# Editing a nanobody against a bacterial cyclic nucleotide-binding domain

The target is a bacterial cyclic nucleotide-binding domain-containing protein.

Target sequence: MADPVEYEMLKEAALFKTLTDAELDIVAKKVFLKPYKKGSTLFVEGMPGEVLYLVIEGSIDIIKKTKEGDKVIASLGKGEIVGEMSIIDSGARTASGKTGEDSKLIVVTKNSFSEILDSDPAIAAKILMTLLRMINRRLRVTDKKFEQ

Starting nanobody, numbered sequentially along the chain: QVQLVESGGGLVQAGGSLRLACIASGRTPNIIVMAWFRQAPGKEREFVAAISWSGGSTYYGESVKGRFTISRDNAKNTVYLQMNRLKPEDTAVYFCAALDVLYSGVSSEGLFVFWGQGTQVTVSS

In silico complex, binder last:
Amino acid sequence: MADPVEYEMLKEAALFKTLTDAELDIVAKKVFLKPYKKGSTLFVEGMPGEVLYLVIEGSIDIIKKTKEGDKVIASLGKGEIVGEMSIIDSGARTASGKTGEDSKLIVVTKNSFSEILDSDPAIAAKILMTLLRMINRRLRVTDKKFEQ
Amino acid sequence: QVQLVESGGGLVQAGGSLRLACIASGRTPNIIVMAWFRQAPGKEREFVAAISWSGGSTYYGESVKGRFTISRDNAKNTVYLQMNRLKPEDTAVYFCAALDVLYSGVSSEGLFVFWGQGTQVTVSS
Repeated sequence: MADPVEYEMLKEAALFKTLTDAELDIVAKKVFLKPYKKGSTLFVEGMPGEVLYLVIEGSIDIIKKTKEGDKVIASLGKGEIVGEMSIIDSGARTASGKTGEDSKLIVVTKNSFSEILDSDPAIAAKILMTLLRMINRRLRVTDKKFEQ
Repeated sequence: QVQLVESGGGLVQAGGSLRLACIASGRTPNIIVMAWFRQAPGKEREFVAAISWSGGSTYYGESVKGRFTISRDNAKNTVYLQMNRLKPEDTAVYFCAALDVLYSGVSSEGLFVFWGQGTQVTVSS
């Protein structure tokens, strides 16, 4: 049974805001809210990782390898996601991810999402719609940077 | 707790084939990826192949693509590596590794937290 503080953090997460309490109870059994220390490796460029992360607290640095060493190309903060395509499609990661500070992340595996999709497709649809809105928001921020 | 045991290594002539197996004991439903790595003397550990536990998607390092095939038998908790057209440069200790979603990312180390002891593959010219 989830700790009441952890349940409230899941309930307030952007990814699950459209779920009823009953729907959240189902999802809470299949996802993880985990703490990570600064510098924790979440995924590695060129390796598989079928996991989505949502930042509840802290940050995730997105890193690409260069000849001069690793370069941080983006930093994702509270409310942002990474790895959403890895739970939908197959493929090796195109960048690495490390926590940029002590963080708390919601962790959704491809296996867990597939189970939700099979057993509770209406819940999966709500989650997918929320993911699409989050991705669209990120694209709008990126477009603004290029307008300068 | 998961234990990984590799088998099937040995000595083979260039152009030959070997099949490695990795048995995962200690059941954990949180393992989402199984992989093979290899390490030749004096070299860094190299990614060889990986397979997702869900869906069976496969991934290969560039040096082995087209020659090696990774597969699994979920009922036996076993992952296989079929190695064809072996070359002397494939000589290495081959390690089985597992990505467990509960343990991965707990430290600043790597993504794969469970490792087997390794099996030697030697390809003679």

The structures and binding changes are computed rather than measured, reflecting a model's assessment of each variant's interface.

## Side chains in CDR2 and CDR3

The first variant carries p.Val101Trp in the binder's CDR3. The starting design has no reliable placement on the target, so neither Val101 nor any of its other residues can be assigned contacts. The edit is predicted to diminish binding. The placement stays uncertain, and the bulk of tryptophan is only a possible cause.

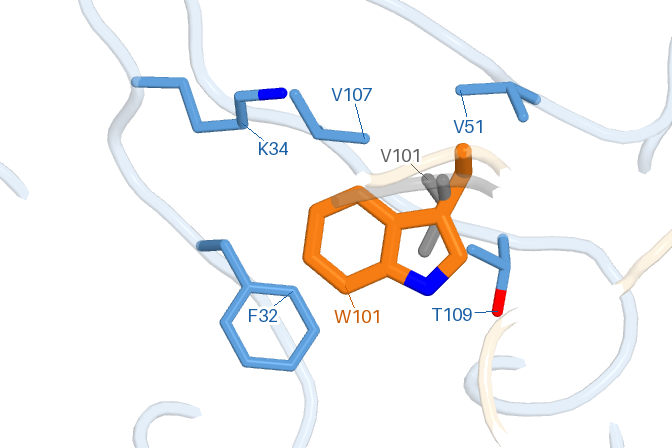
The p.Val101Trp edit, with the old side chain in gray, the new one in orange, and target Phe32, Lys34, Val51, Val107 and Thr109 in blue. Each close-up shows one of several predicted models, with close polar atoms joined by dashes; the text counts only contacts that most of the models share.

Next, p.Ser54Thr and p.Ser57Trp enlarge two CDR2 serines in the starting design. Together they diminish predicted binding. No trustworthy interface emerges, and the effect of the added methyl group cannot be separated from that of the indole ring.

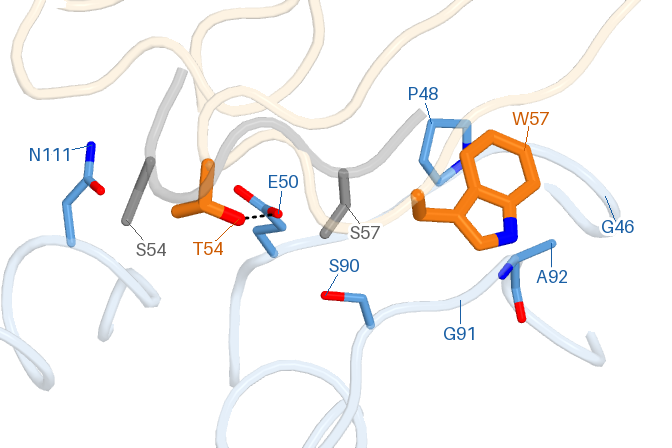
The p.Ser54Thr and p.Ser57Trp edits, with target residues including Glu50, Ser90 and Gly91.

In CDR3, p.Leu102Ser removes a hydrophobic side chain while p.Ser104Phe adds one nearby. This pair is predicted to diminish binding. The model cannot place the variant reliably, and either edit could be responsible.

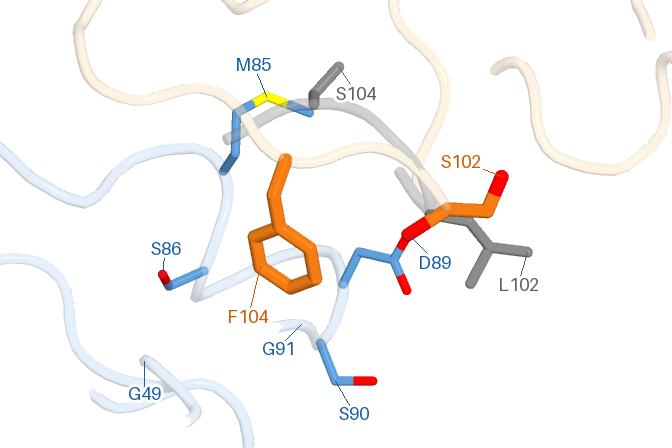
The p.Leu102Ser and p.Ser104Phe edits near target Met85, Asp89 and Ser90, with the old binder overlaid on the new pose.

With p.Ser107Tyr, a CDR3 serine becomes a large aromatic residue that still has a hydroxyl. Predicted binding is essentially unchanged. The ring has no identifiable partner, and the edit is not kept.

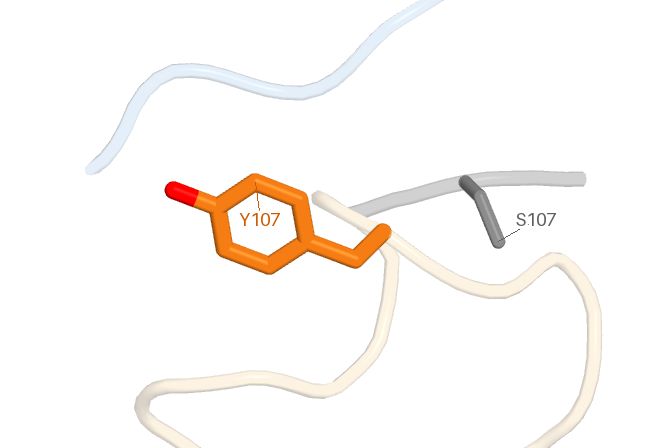
The p.Ser107Tyr edit, with the old binder overlaid on the new pose and no target residue close enough to draw.

The edit p.Ala50Ile swaps a methyl group at the start of CDR2 for a branched side chain. It is expected to diminish binding. Space may be limited here, though there are no dependable contacts to confirm that.

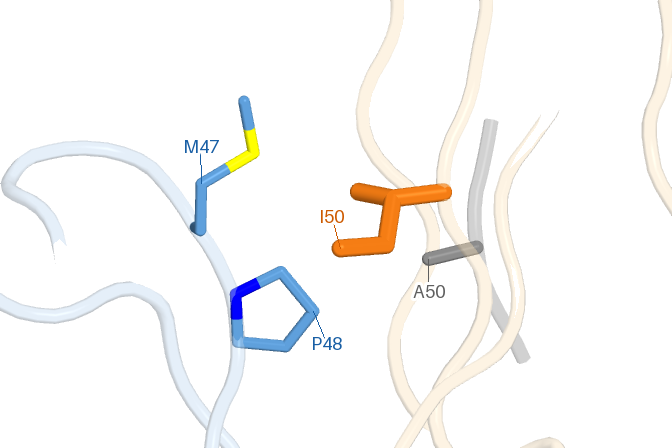
The p.Ala50Ile edit beside target Met47 and Pro48.

At the other end of CDR2, p.Tyr59Phe removes a hydroxyl and keeps the ring. Modelled binding holds about level, and tyrosine stays. The hydroxyl seems to matter little in this poorly defined complex.

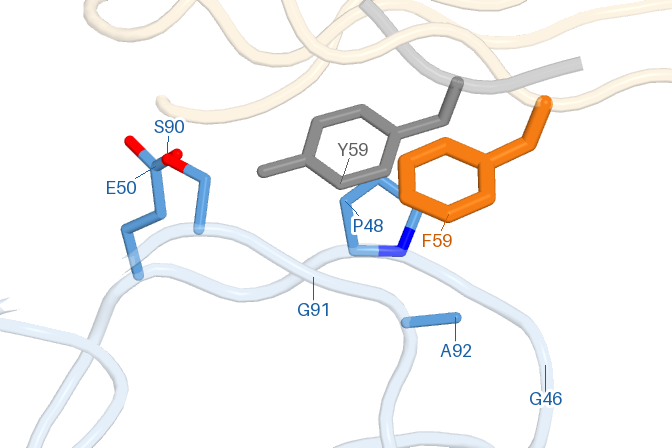
The p.Tyr59Phe edit, with target residues including Gly46, Pro48 and Glu50.

Also in CDR2, p.Ser52Tyr puts a ring in place of a small polar side chain. The prediction is diminished binding. Crowding is plausible, but the binder's position remains unresolved. The starting design is still the current lead.

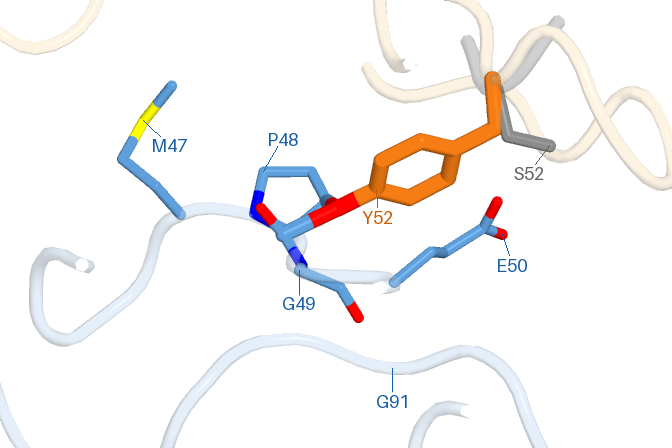
The p.Ser52Tyr edit, with target residues including Pro48, Gly49 and Glu50.

Back in CDR3, p.Ser108Leu replaces a serine with a hydrophobic residue. This is predicted to boost binding, and the variant becomes the current lead. The nanobody now takes up a credible position, with its Leu108 against target Val44 and Met47. Leucine probably covers these nonpolar loop residues better than serine can, helping to settle the binder in one orientation.

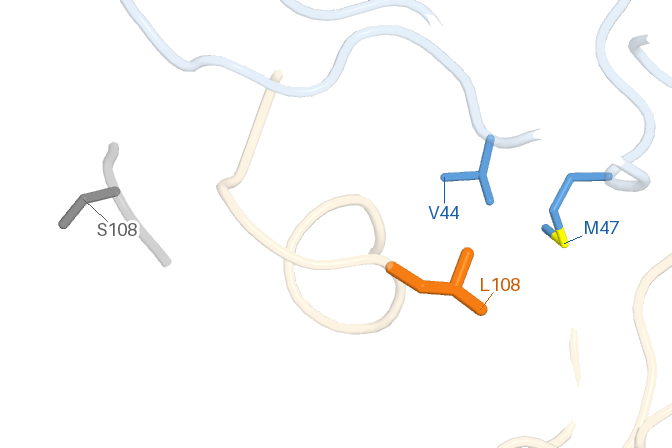
The p.Ser108Leu edit beside target Val44 and Met47, with the old binder overlaid on the new pose.

## Around target Glu50 and Val51

In the current lead, binder Ser52 rests against target Glu50 and hydrogen-bonds to it. The edit p.Ser52Gly removes that side chain. Predicted binding gets a boost, so Gly52 is carried forward with Leu108. Glycine only grazes target Pro48 and Glu50, but the backbones of binder Trp53 and Ser54 now hydrogen-bond to Glu50. Removing the serine likely lets the carboxylate nestle against the CDR2 backbone, whose amide groups are natural partners for it.

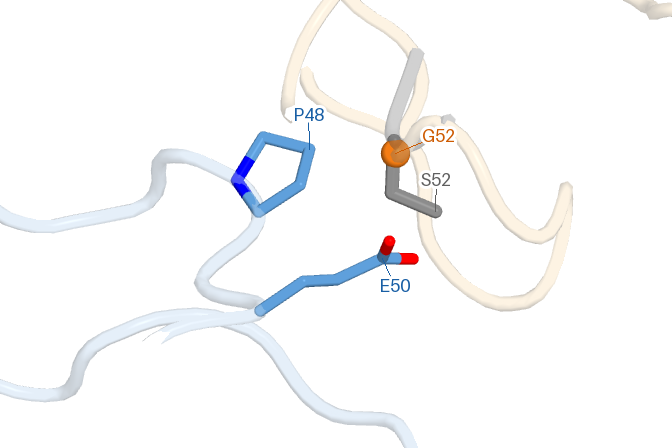
The p.Ser52Gly edit beside target Pro48 and Glu50.

The edit p.Val101Trp returns on this new background, where binder Val101 sits on the target's strand residues Val51, Val107 and Thr109. It is predicted to diminish binding sharply. The complex loses its defined arrangement, which suggests that a patch suited to compact valine cannot accommodate an indole.

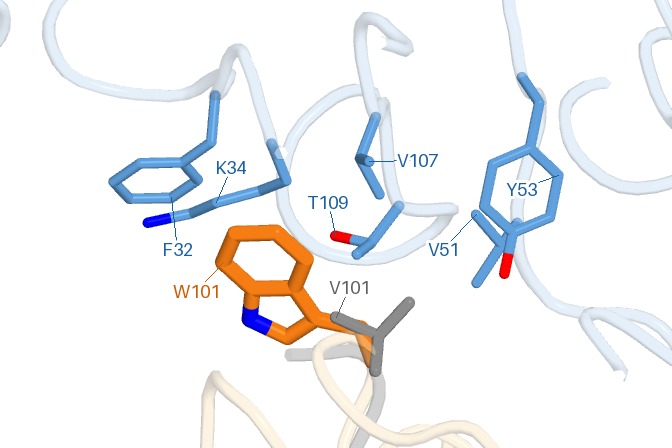
The p.Val101Trp edit, with target residues including Phe32, Val51, Val107 and Thr109.

Binder Ser57 lies against target Gly91, and p.Ser57Glu makes it longer and negatively charged. Modelled binding is greatly diminished, and the nanobody can no longer be placed reliably. Glutamate may be too long for such a close approach to the target's backbone, or it may be repelled by target Glu50 nearby.

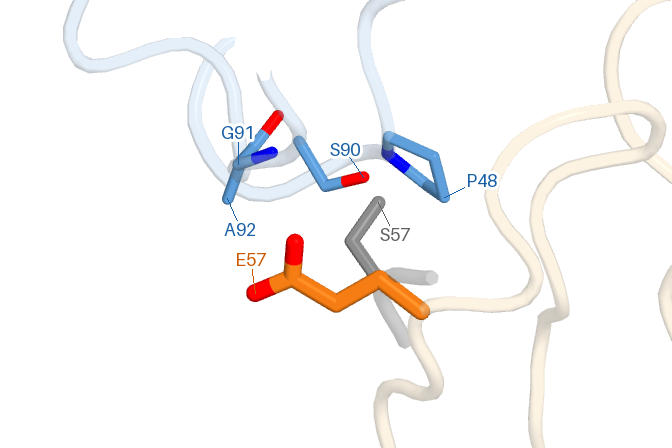
The p.Ser57Glu edit with target Pro48, Ser90, Gly91 and Ala92.

The next variant combines p.Gly52Met and p.Ser104Arg. Binder Gly52 lightly brushes target Pro48 and Glu50, while Ser104 in CDR3 leans on target Tyr36. The pair is predicted to diminish binding severely, leaving no dependable interface. Methionine could fill the space that glycine opens, but the long, charged arginine may also be at fault.

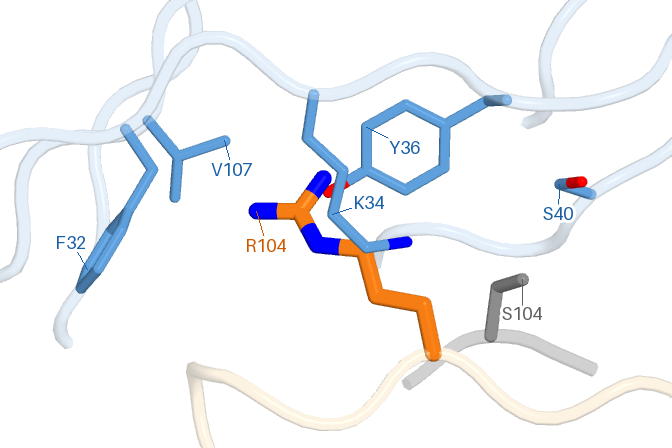
The p.Ser104Arg edit near target Phe32, Lys34 and Tyr36, with the variant overlaid on the earlier design's pose.

## Around target Met47 and Pro48

Binder Tyr59 covers target Gly46 and Met47, and p.Tyr59Ile trades its flat ring for a branched aliphatic group. This diminishes predicted binding. Ile59 still reaches Gly46 but not Met47. Binder Phe47 also loses target Met47, and binder Ala50 loses target Pro48, which binder Ser57 now touches. A backbone hydrogen bond to target Thr41 moves from binder Val106 to Gly105. Since phenylalanine is tolerated in the starting design, the ring is probably what helps seat this target loop.

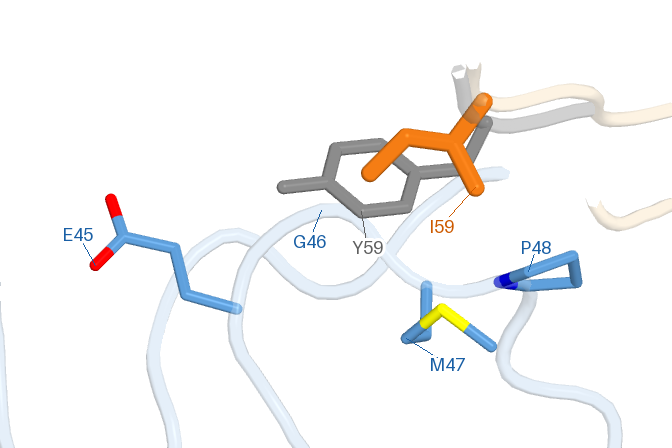
The p.Tyr59Ile edit with target Glu45, Gly46, Met47 and Pro48.

The edits p.Ile51Gly and p.Val101Phe come together. Binder Ile51 has only marginal contact with target Pro48, whereas binder Val101 occupies the patch formed by target Val51, Val107 and Thr109. Binding is expected to diminish greatly, and no clear placement survives. Phenylalanine may crowd the patch as tryptophan seems to, although glycine at 51 could also loosen the base of CDR2.

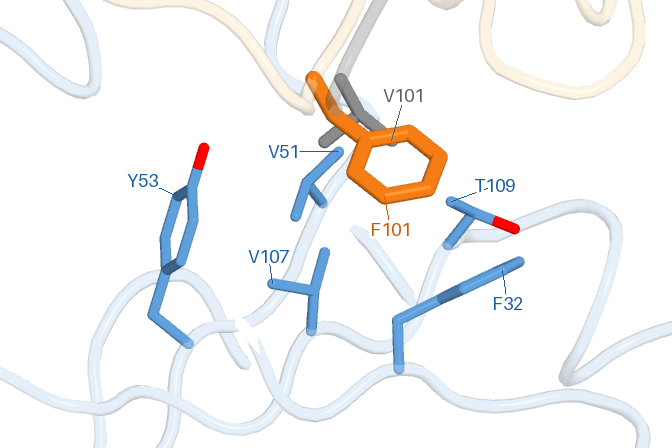
The p.Val101Phe edit with target Phe32, Val51, Tyr53, Val107 and Thr109.

## The target's Thr41 loop and Glu50 region

Leu111 in CDR3 rests on target Thr41, and p.Leu111Tyr introduces a longer, aromatic side chain. The model predicts much diminished binding. Tyr111 lies against target Phe43 and Val44 instead, and the binder shifts, so that its Ser104 leaves target Tyr36 and its Leu108 leaves Val44. The ring appears to win its own contacts at the expense of the wider CDR3 fit.

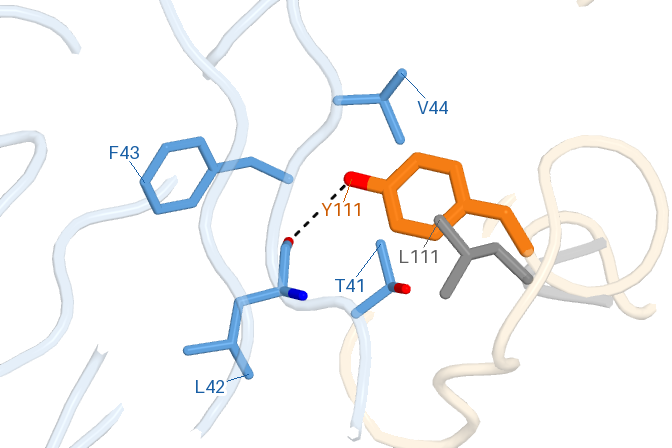
The p.Leu111Tyr edit with target Thr41, Leu42, Phe43 and Val44.

Another variant pairs p.Ser54Phe in CDR2 with p.Leu99Glu in CDR3. Ser54 hydrogen-bonds to target Glu50 through both backbone and side chain, while Leu99 has no consistent target contact. The combination is predicted to boost binding, and both edits join the current lead.

Phe54 keeps the backbone bond and lays its ring against the target's helical Lys110 and Asn111, while Glu99 just skims target Leu42. The backbone of binder Gly55 gains hydrogen bonds to target Glu50 and Ser90. In exchange, binder Trp53 loses its bond to Glu50, and binder Val101 loses contact with target Val107. The added packing and rearranged CDR2 bonds offer a plausible explanation, but neither edit is tested alone, so the credit belongs to the pair.

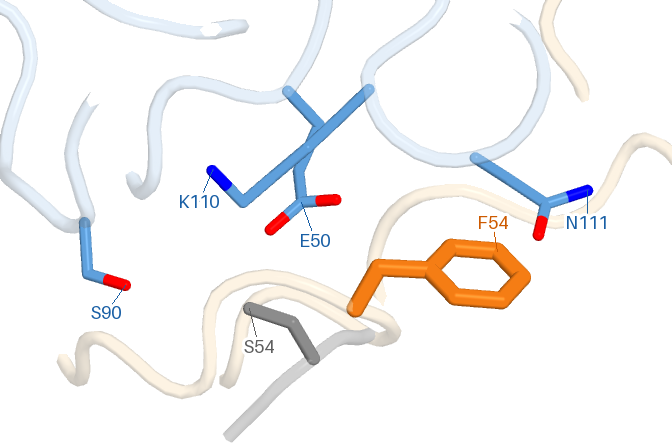
The p.Ser54Phe edit with target Glu50, Ser90, Lys110 and Asn111.

Gly110 in CDR3 makes no lasting contact with the target, and p.Gly110Ile gives it a branched side chain. Predicted binding diminishes steeply. Ile110 finds no steady partner either, but binder Gly105 and Val106 lose their backbone hydrogen bonds to target Thr41, and binder Ser104 comes off target Tyr36. A new bond from the backbone of binder Val101 to target Lys34 does not compensate. Glycine probably permits a loop shape that isoleucine disfavors.

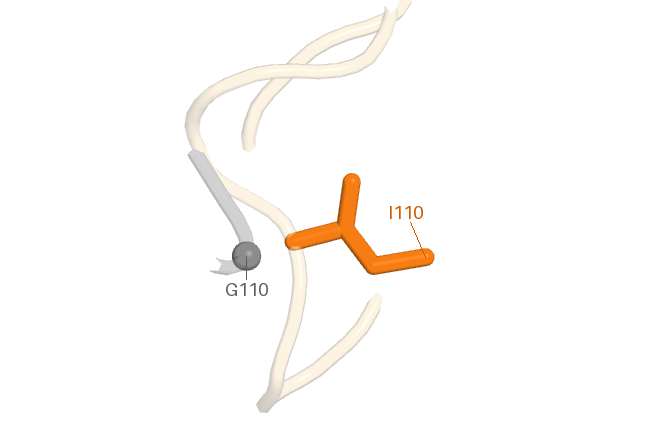
The p.Gly110Ile edit, with no target residue close enough to draw.

The edit p.Gly52Ser restores the original serine where binder Gly52 now makes only faint contact with target Pro48 and Glu50. It is predicted to diminish binding heavily, and the placement becomes unreliable. Ser52 is compatible with a defined complex in the earlier lead carrying only p.Ser108Leu, so the CDR2 arrangement in the presence of Phe54 and Glu99 may depend more on the room or flexibility that glycine provides.

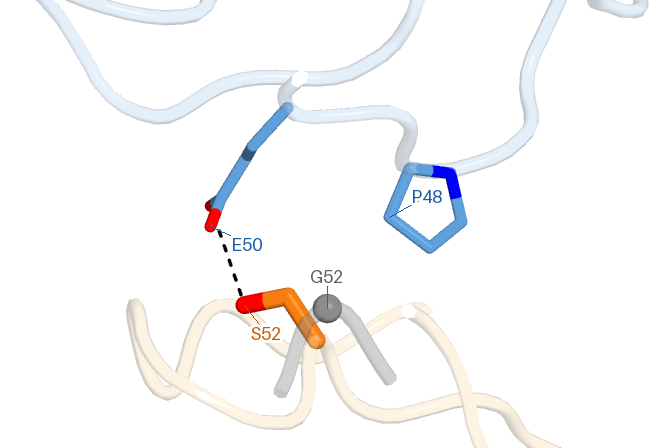
The p.Gly52Ser edit beside target Pro48 and Glu50.

## The whole interface

The best design carries p.Ser52Gly, p.Ser54Phe, p.Leu99Glu and p.Ser108Leu. Together these are predicted to boost binding greatly over the start, with moderate confidence in the modelled interface.

Final sequence: QVQLVESGGGLVQAGGSLRLACIASGRTPNIIVMAWFRQAPGKEREFVAAIGWFGGSTYYGESVKGRFTISRDNAKNTVYLQMNRLKPEDTAVYFCAAEDVLYSGVSLEGLFVFWGQGTQVTVSS

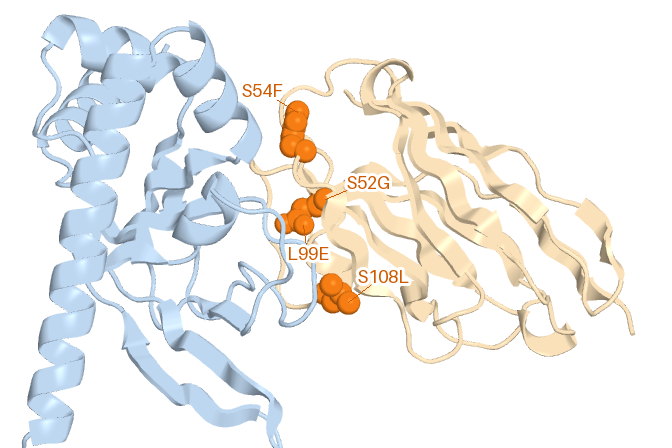
The whole final complex, with the target in pale blue, the binder in pale orange and the side chains that differ from the start as orange spheres.

The predictions favor hydrophobic cover for the target loop bearing Val44, Met47 and Pro48. Leucine at binder position 108 is the clearest example, joined by an aromatic ring at 59, where isoleucine does less well. Binder Val33, Phe47, Ala50 and Phe112 complete this surface.

At target Glu50, they favor a close approach by the CDR2 backbone, with glycine at binder position 52 and hydrogen bonds from positions 54 and 55. Phe54, supported only in combination with Glu99, extends the binder's reach to target Lys110 and Asn111. Binder position 57 does better with a small serine, which in the final design hydrogen-bonds to the backbone of target Gly91, than with glutamate.

In CDR3, the preference is for compact Val101 against target Phe32, Val51 and Thr109, and for Leu111 against target Thr41. Binder Gly110 appears to preserve the loop shape that lets the backbones of Gly105 and Val106 bond to that same threonine.

The changes to avoid, according to these predictions, are large aromatics at binder positions 101 and 111, a side chain at 52, a long acidic residue at 57, and a branched residue at 110, even though that position has no steady contact with the target.